The target was the immunity protein Imm1 of a predicted polymorphic toxin system from Stackebrandtia albiflava.

Target sequence: MSFTVDAYFTGDTPVMVGAPEAMDALVETLTHQGVENRIAALYVRERPLNAVGVPDHEMYVAVDPRTGSGALRYMADGAWYSSGESVDRHSELWFCYMGEGTRFPGDSAVPLDTVRQAAREFLTSGGERPTNVRWQTSGI

Starting nanobody, numbered sequentially along the chain rather than by an antibody scheme: QVQLVESGGGLVQPGGRLRLSCAASGFTDSIYLMQWYRQSPGTERELVAAIVSRTGSIDYGDSVKGRFTISRDNAKTTVYLEMNSLKPEDTATYYCSALTTSGLYWGRGTQVTVSS

In silico complex, binder last:
Amino acid sequence: MSFTVDAYFTGDTPVMVGAPEAMDALVETLTHQGVENRIAALYVRERPLNAVGVPDHEMYVAVDPRTGSGALRYMADGAWYSSGESVDRHSELWFCYMGEGTRFPGDSAVPLDTVRQAAREFLTSGGERPTNVRWQTSGI
Amino acid sequence: QVQLVESGGGLVQPGGRLRLSCAASGFTDSIYLMQWYRQSPGTERELVAAIVSRTGSIDYGDSVKGRFTISRDNAKTTVYLEMNSLKPEDTATYYCSALTTSGLYWGRGTQVTVSS
């Protein structure tokens, strides 16, 4: 079963990604954007819409090329964030999605290669939460 | 000035062949991914084929696998879509796109009509 990811990071037209190497190209593009576009929102096209007509899942891929890192948020029936090396959970990381600041836990940063591998797994699994990442919840 | 120009569309009978070209010009940024999309009136755009610039890795939409071939010239400035065994459902406007350092670019499209 092959899957297609709709990836939004600028404007209302997605990049459609159907193969792992094309996902790498998307992440590479994201690392070269301005600070206003450091998040791509990913949706698997083949997954069904929920009862209100919107995707039943979403993954944010956030990148910080200055530090060689990024962060992930996976949403389906709840919100899950990457759990990285930082010990300061009480600080906050911020990345912009199309100019809008999005808050991540201060300990959510992971190496950029972890972000690439997670994005590839998201595509090949058909939108399941990537297994190469330790995940945490945002709490209540 | 950045430009993607599609050509090679036209009217063809079912079972026929066409070759589309997409010429890229004016790009100073790196191009990471070149793609063909198609869209019929009243539908969403559909991914037809993609080629990753650095590796040459290729992917196809399920509806065209085995019938269409994406390729590029040695200078990597033109991509092609060889369309074989064309069906009426392949009727659409075909768009070239480039994903670059500065973002996503689109051509204006070329019409392909498959009709008896």

Every structure and every statement about binding here comes from computation, not from experiment.

The nanobody mutation Y32V, in CDR1, increased predicted affinity. The tyrosine had lain along a target helix, against A25, E28, T29 and H32, and had hydrogen-bonded to that histidine. Valine kept only the contacts with A25 and E28, which suggests that a compact aliphatic group suited this spot better than a ring with a longer reach. This mutant became the working design.

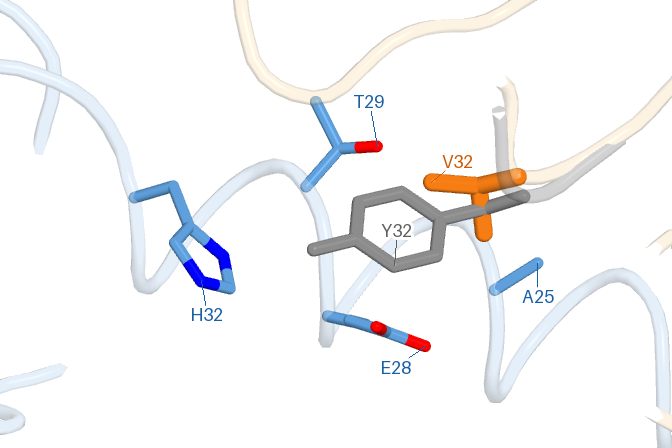
Y32V beside target A25, E28, T29 and H32, with the old side chain in gray, the new one in orange and the target's residues in blue. Here and below, any dashes link polar atoms that lie close in one sampled model; only those that persist from model to model count as bonds in the text.

V32A sharply reduced predicted binding. Valine had rested against target A25 and E28, whereas with alanine the nanobody could not be placed reliably on the target. A lone methyl group probably covered too little of the helix, so the valine stayed.

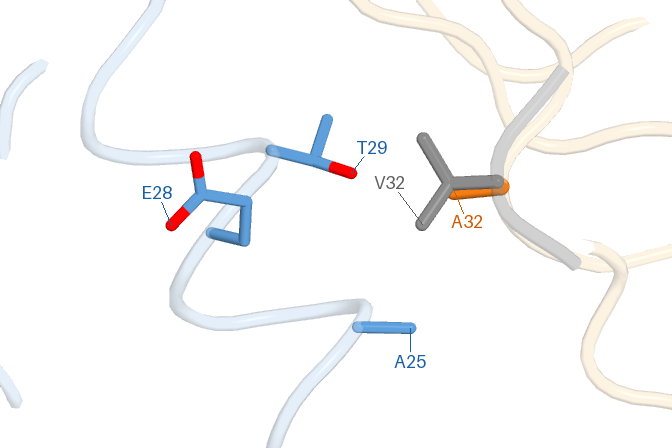
V32A with target A25, E28 and T29.

With L99T, in CDR3, the modelled interaction got much weaker. The leucine had reached into a largely nonpolar patch formed by target F9, V15 and T29, and the mutant had no dependable binding mode. Threonine is shorter and brings a hydroxyl, so it presumably left that patch poorly filled.

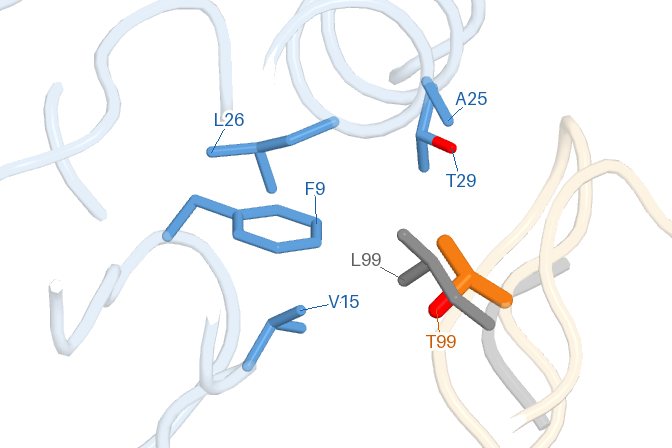
L99T among target F9, V15, A25, L26 and T29.

L99F was also predicted to impair binding severely. No convincing complex emerged to show what replaced the leucine's contacts with target F9, V15 and T29. Phenylalanine is amply hydrophobic, so the likelier problem was the fit of a broad, rigid ring. L99 was retained.

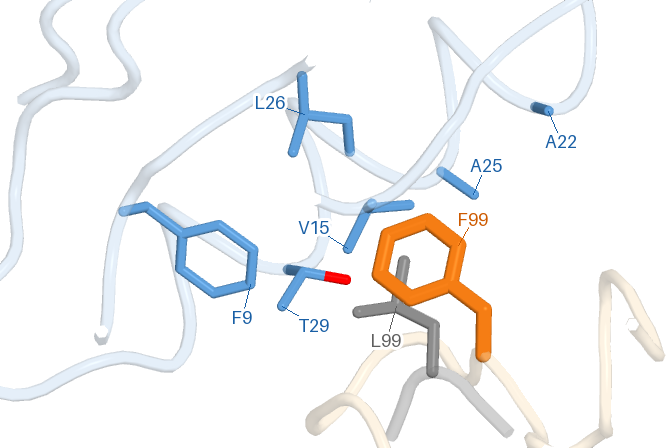
L99F with target F9, V15, A22, A25, L26 and T29.

D59S, in CDR2, left predicted binding essentially unchanged. The aspartate had sat against target A19, which the serine only grazed. The carboxylate had no charged partner on the target and seemed to contribute little, but with nothing gained, the working design kept it.

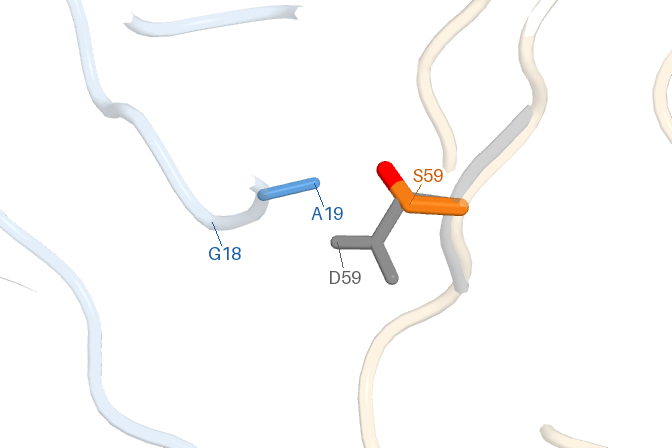
D59S near target G18 and A19.

Predicted affinity decreased steeply with L33I, in CDR1. Leucine had contacted A22 on the target helix, but its isomer gave no trustworthy arrangement of the two chains. Isoleucine branches closer to the backbone, and that difference in shape may have disturbed either the fit against A22 or the nanobody's own loop. The mutation was dropped.

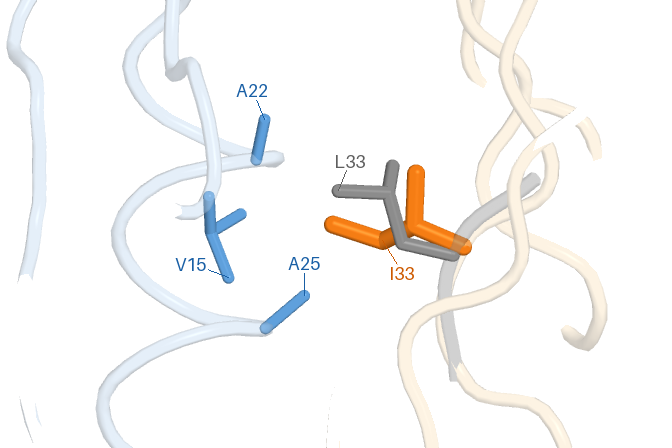
L33I, superimposed on the earlier design's pose, with target V15, A22 and A25.

R54S, in CDR2, greatly improved predicted binding. The arginine had formed a salt bridge with target E28, while the serine made no consistent contact with the target, so the contacts alone did not explain the gain. One possibility is that an exposed ion pair repaid too little of the cost of ordering and desolvating a long side chain. S54 was carried forward.

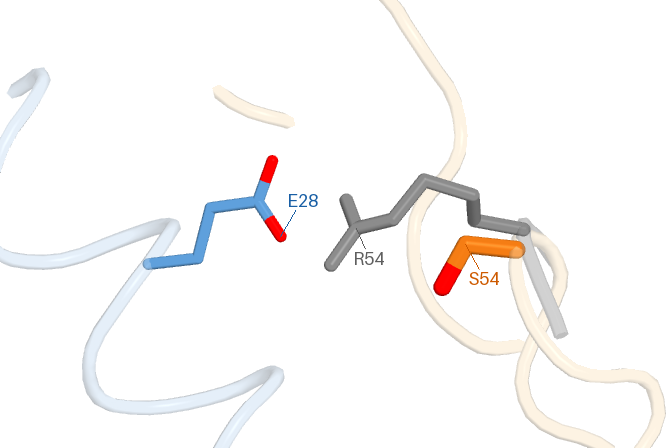
R54S and target E28.

The double mutant L33G/V52L made the modelled interaction far weaker. The nanobody's L33 and V52 had touched neighbouring helix residues, target A22 and E21 respectively, and the mutant could not be docked with any certainty. Removing the side chain at 33 could have left a gap, and lengthening the one at 52 could have caused crowding, but the two effects could not be separated. Neither mutation was kept.

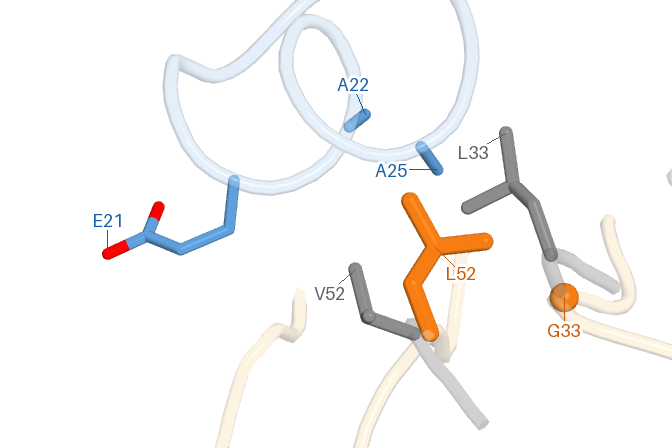
L33G and V52L, overlaid on the earlier design's pose, with target E21, A22 and A25.

S57A, in CDR2, decreased predicted affinity. Serine and alanine both lay against target E21, so no lost contact accounted for the decline. A hydroxyl may simply be a better neighbour for a solvated carboxylate than a methyl is. The serine remained.

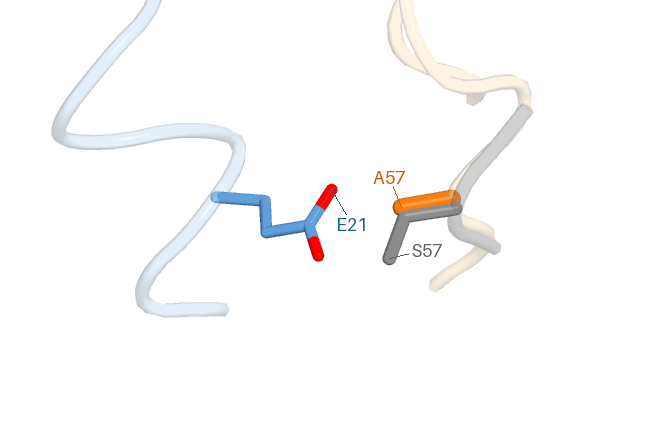
S57A next to target E21.

Predicted binding was heavily reduced by L33Y. Tyrosine kept the leucine's contact with target A22, reached V15 and hydrogen-bonded to the backbone of M16, and the nanobody's R45 also came against M16. However, the nanobody's Q35 and Y37 both lost their hydrogen bonds to that same backbone, and its V32 lost contact with target E28. The larger ring appeared to win its own contacts at the expense of its neighbours', again pointing to a need for leucine's shape. L33 stayed in place.

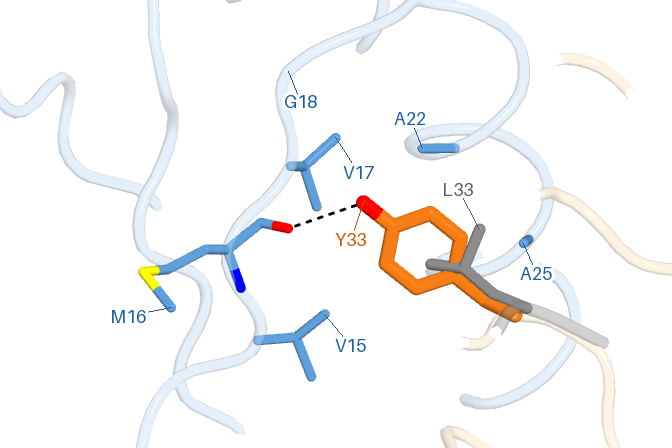
L33Y with target V15, M16, V17, G18, A22 and A25.

L104K, in CDR3, was predicted to impair binding badly. The leucine had covered V15 on a target strand, and with lysine the model found no settled way to bind. Putting a charge against this nonpolar surface would probably carry a desolvation cost, and the mutant was set aside.

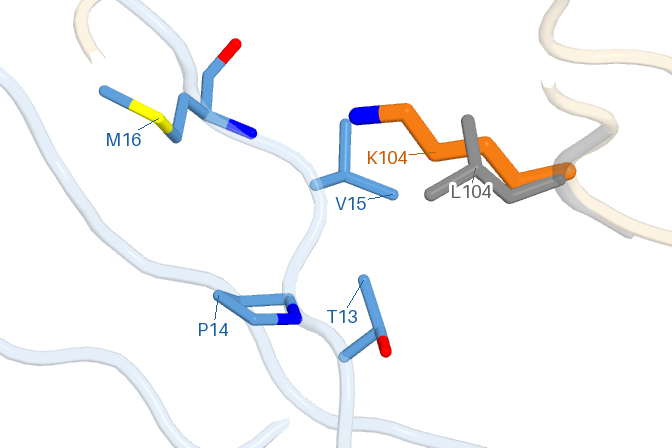
L104K, placed on the earlier design's pose, with target T13, P14, V15 and M16.

The modelled interaction got stronger with T101H, also in CDR3. Threonine had leaned on target H32 and made a backbone hydrogen bond to Q33. Histidine preserved both, and it also reached target E28, lying against it and forming a hydrogen bond. The imidazole seemed well matched to this polar end of the helix, engaging the glutamate that the nanobody's R54 had once paired with. H101 joined the working design.

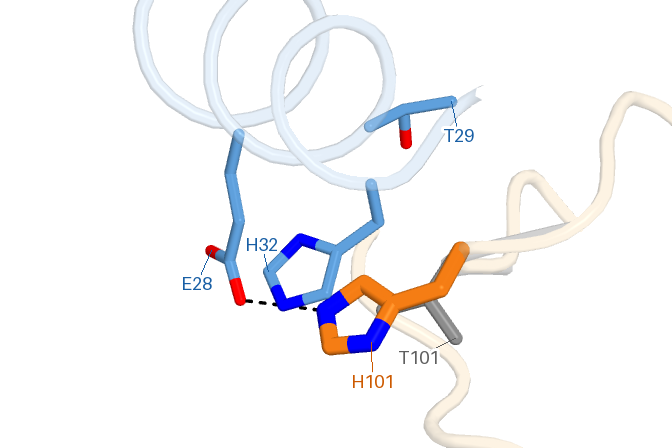
T101H with target E28, T29 and H32.

Together, V32L and L104P increased predicted affinity. The nanobody's L32 kept the valine's contact with target E28 but not with A25, while P104 held on to V15 and added F9 and T10. Nearby, the nanobody's L99 shifted from target F9 toward A25 and L26, and its R45 gained contact with M16. Hydrogen bonds were lost from nanobody D62 to target S2 and from the backbone of nanobody S102 to target Q33. Proline may have stiffened CDR3 while offering a nonpolar face to the target, but neither mutation was tested alone, so the gain belongs to the pair. Both were carried forward.

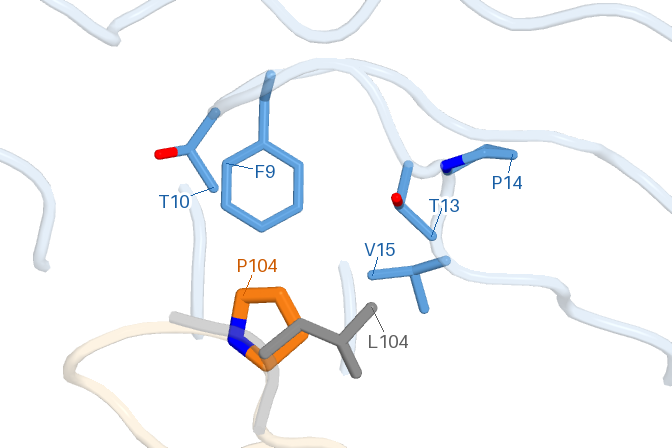
L104P, one of the two mutations, with target F9, T10, T13, P14 and V15.

L32F reduced predicted binding. Where leucine had met only target E28, phenylalanine spread over A25, E28, T29 and H32, much as the original tyrosine had. The nanobody's H101 lost its hold on target E28 and hydrogen-bonded to H32 instead, and the salt bridge from nanobody E44 to target R45 disappeared. The ring may have competed with H101 for the helix surface. Both aromatic residues had now compared unfavourably with a branched aliphatic one at this position, and L32 was kept.

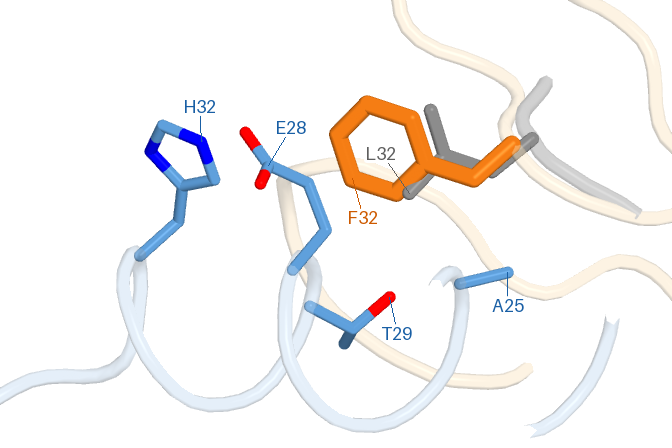
L32F alongside target A25, E28, T29 and H32.

Predicted affinity hardly moved with S102G, in CDR3. Serine and glycine each just brushed target Q33, suggesting that the side chain did little at this edge of the interface. The working design was left as it stood.

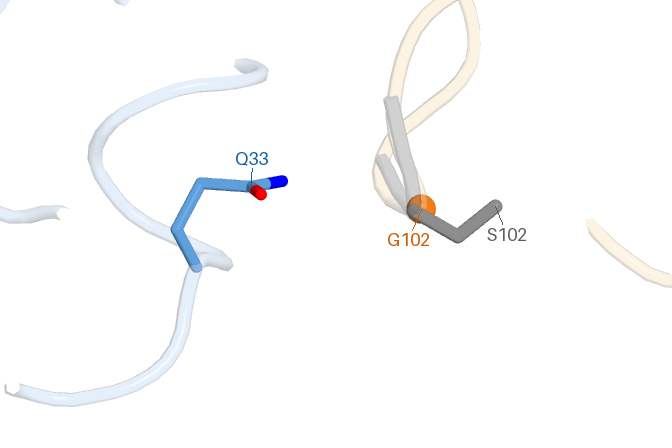
S102G near target Q33.

L99P caused a large decrease in predicted affinity. By now the leucine was nestled among target V15, A25, L26 and T29, and the proline mutant yielded no credible complex. Proline lacks the reach to fill that space and may also have distorted the base of CDR3, so it was not adopted.

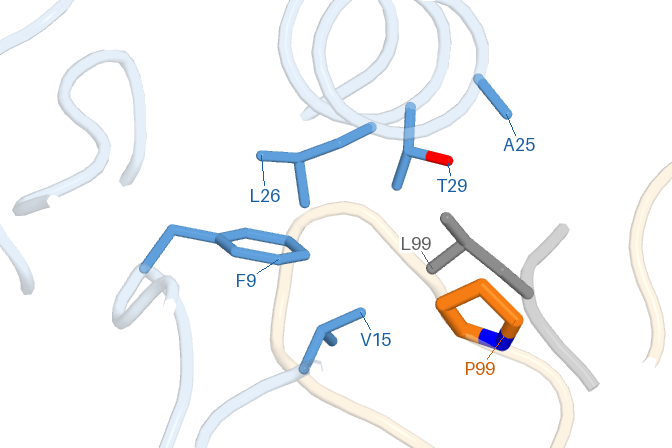
L99P, superimposed on the earlier design's pose, with target F9, V15, A25, L26 and T29.

With L99I, the modelled interaction again got much weaker. Isoleucine still touched target V15 and T29 but lost the leucine's contacts with A25 and L26. Since the two residues match in size and nearly in hydrophobicity, it was probably leucine's forked tip that let it bridge the target's strand and helix. That reading also fits the results with threonine, phenylalanine and proline. L99 was retained.

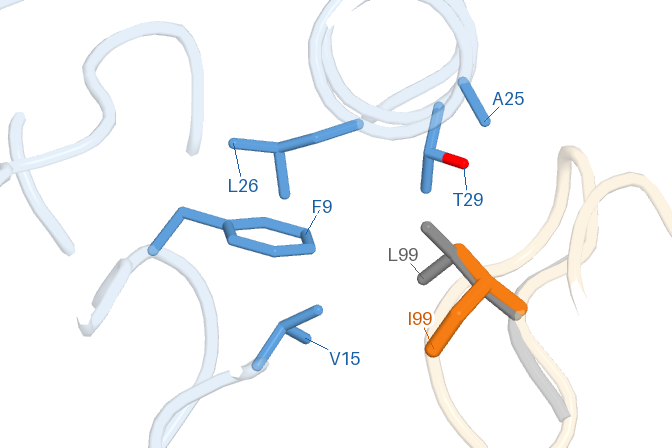
L99I among target F9, V15, A25, L26 and T29.

The best design overall carried Y32L, R54S, T101H and L104P. Its predicted binding was far better than that of the starting nanobody, and its interface was modelled with confidence.

Final sequence: QVQLVESGGGLVQPGGRLRLSCAASGFTDSILLMQWYRQSPGTERELVAAIVSSTGSIDYGDSVKGRFTISRDNAKTTVYLEMNSLKPEDTATYYCSALTHSGPYWGRGTQVTVSS

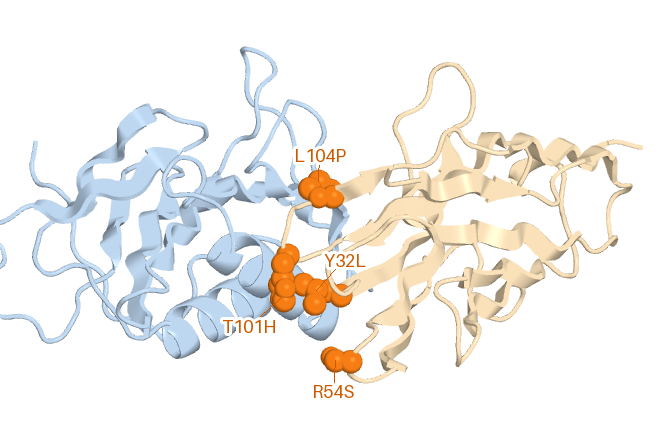
The whole final complex, with the target in pale blue, the nanobody in pale orange and the side chains that differ from the start as orange spheres.

On this target, the predictions favor closely fitted aliphatic side chains on the surface where the strand around V15 meets the helix from E21 to H32. The nanobody needs leucine at 99, among target V15, A25, L26 and T29, and leucine at 33, against A22. Even isoleucine was a poor substitute at either position. Position 32 favors a medium, branched aliphatic residue over alanine or an aromatic ring, and 104 favors a nonpolar group on target V15 over lysine. Leucine at 32 and proline at 104 are supported as a pair.

Around that core, the predictions favor histidine at 101 to engage target E28, serine rather than arginine at 54, and serine rather than alanine at 57, beside target E21. Positions 59 and 102 tolerated the smaller residues tried. The framework contacts were never mutated directly, but they look worth preserving: the nanobody's Q35 hydrogen-bonds to the backbone of target M16, its Y37, R45 and L47 surround that methionine, and its E44 pairs with target R45. The main things to avoid are a change of shape at 33 or 99, a charge against the nonpolar strand, and large rings that add contacts while displacing those of their neighbours.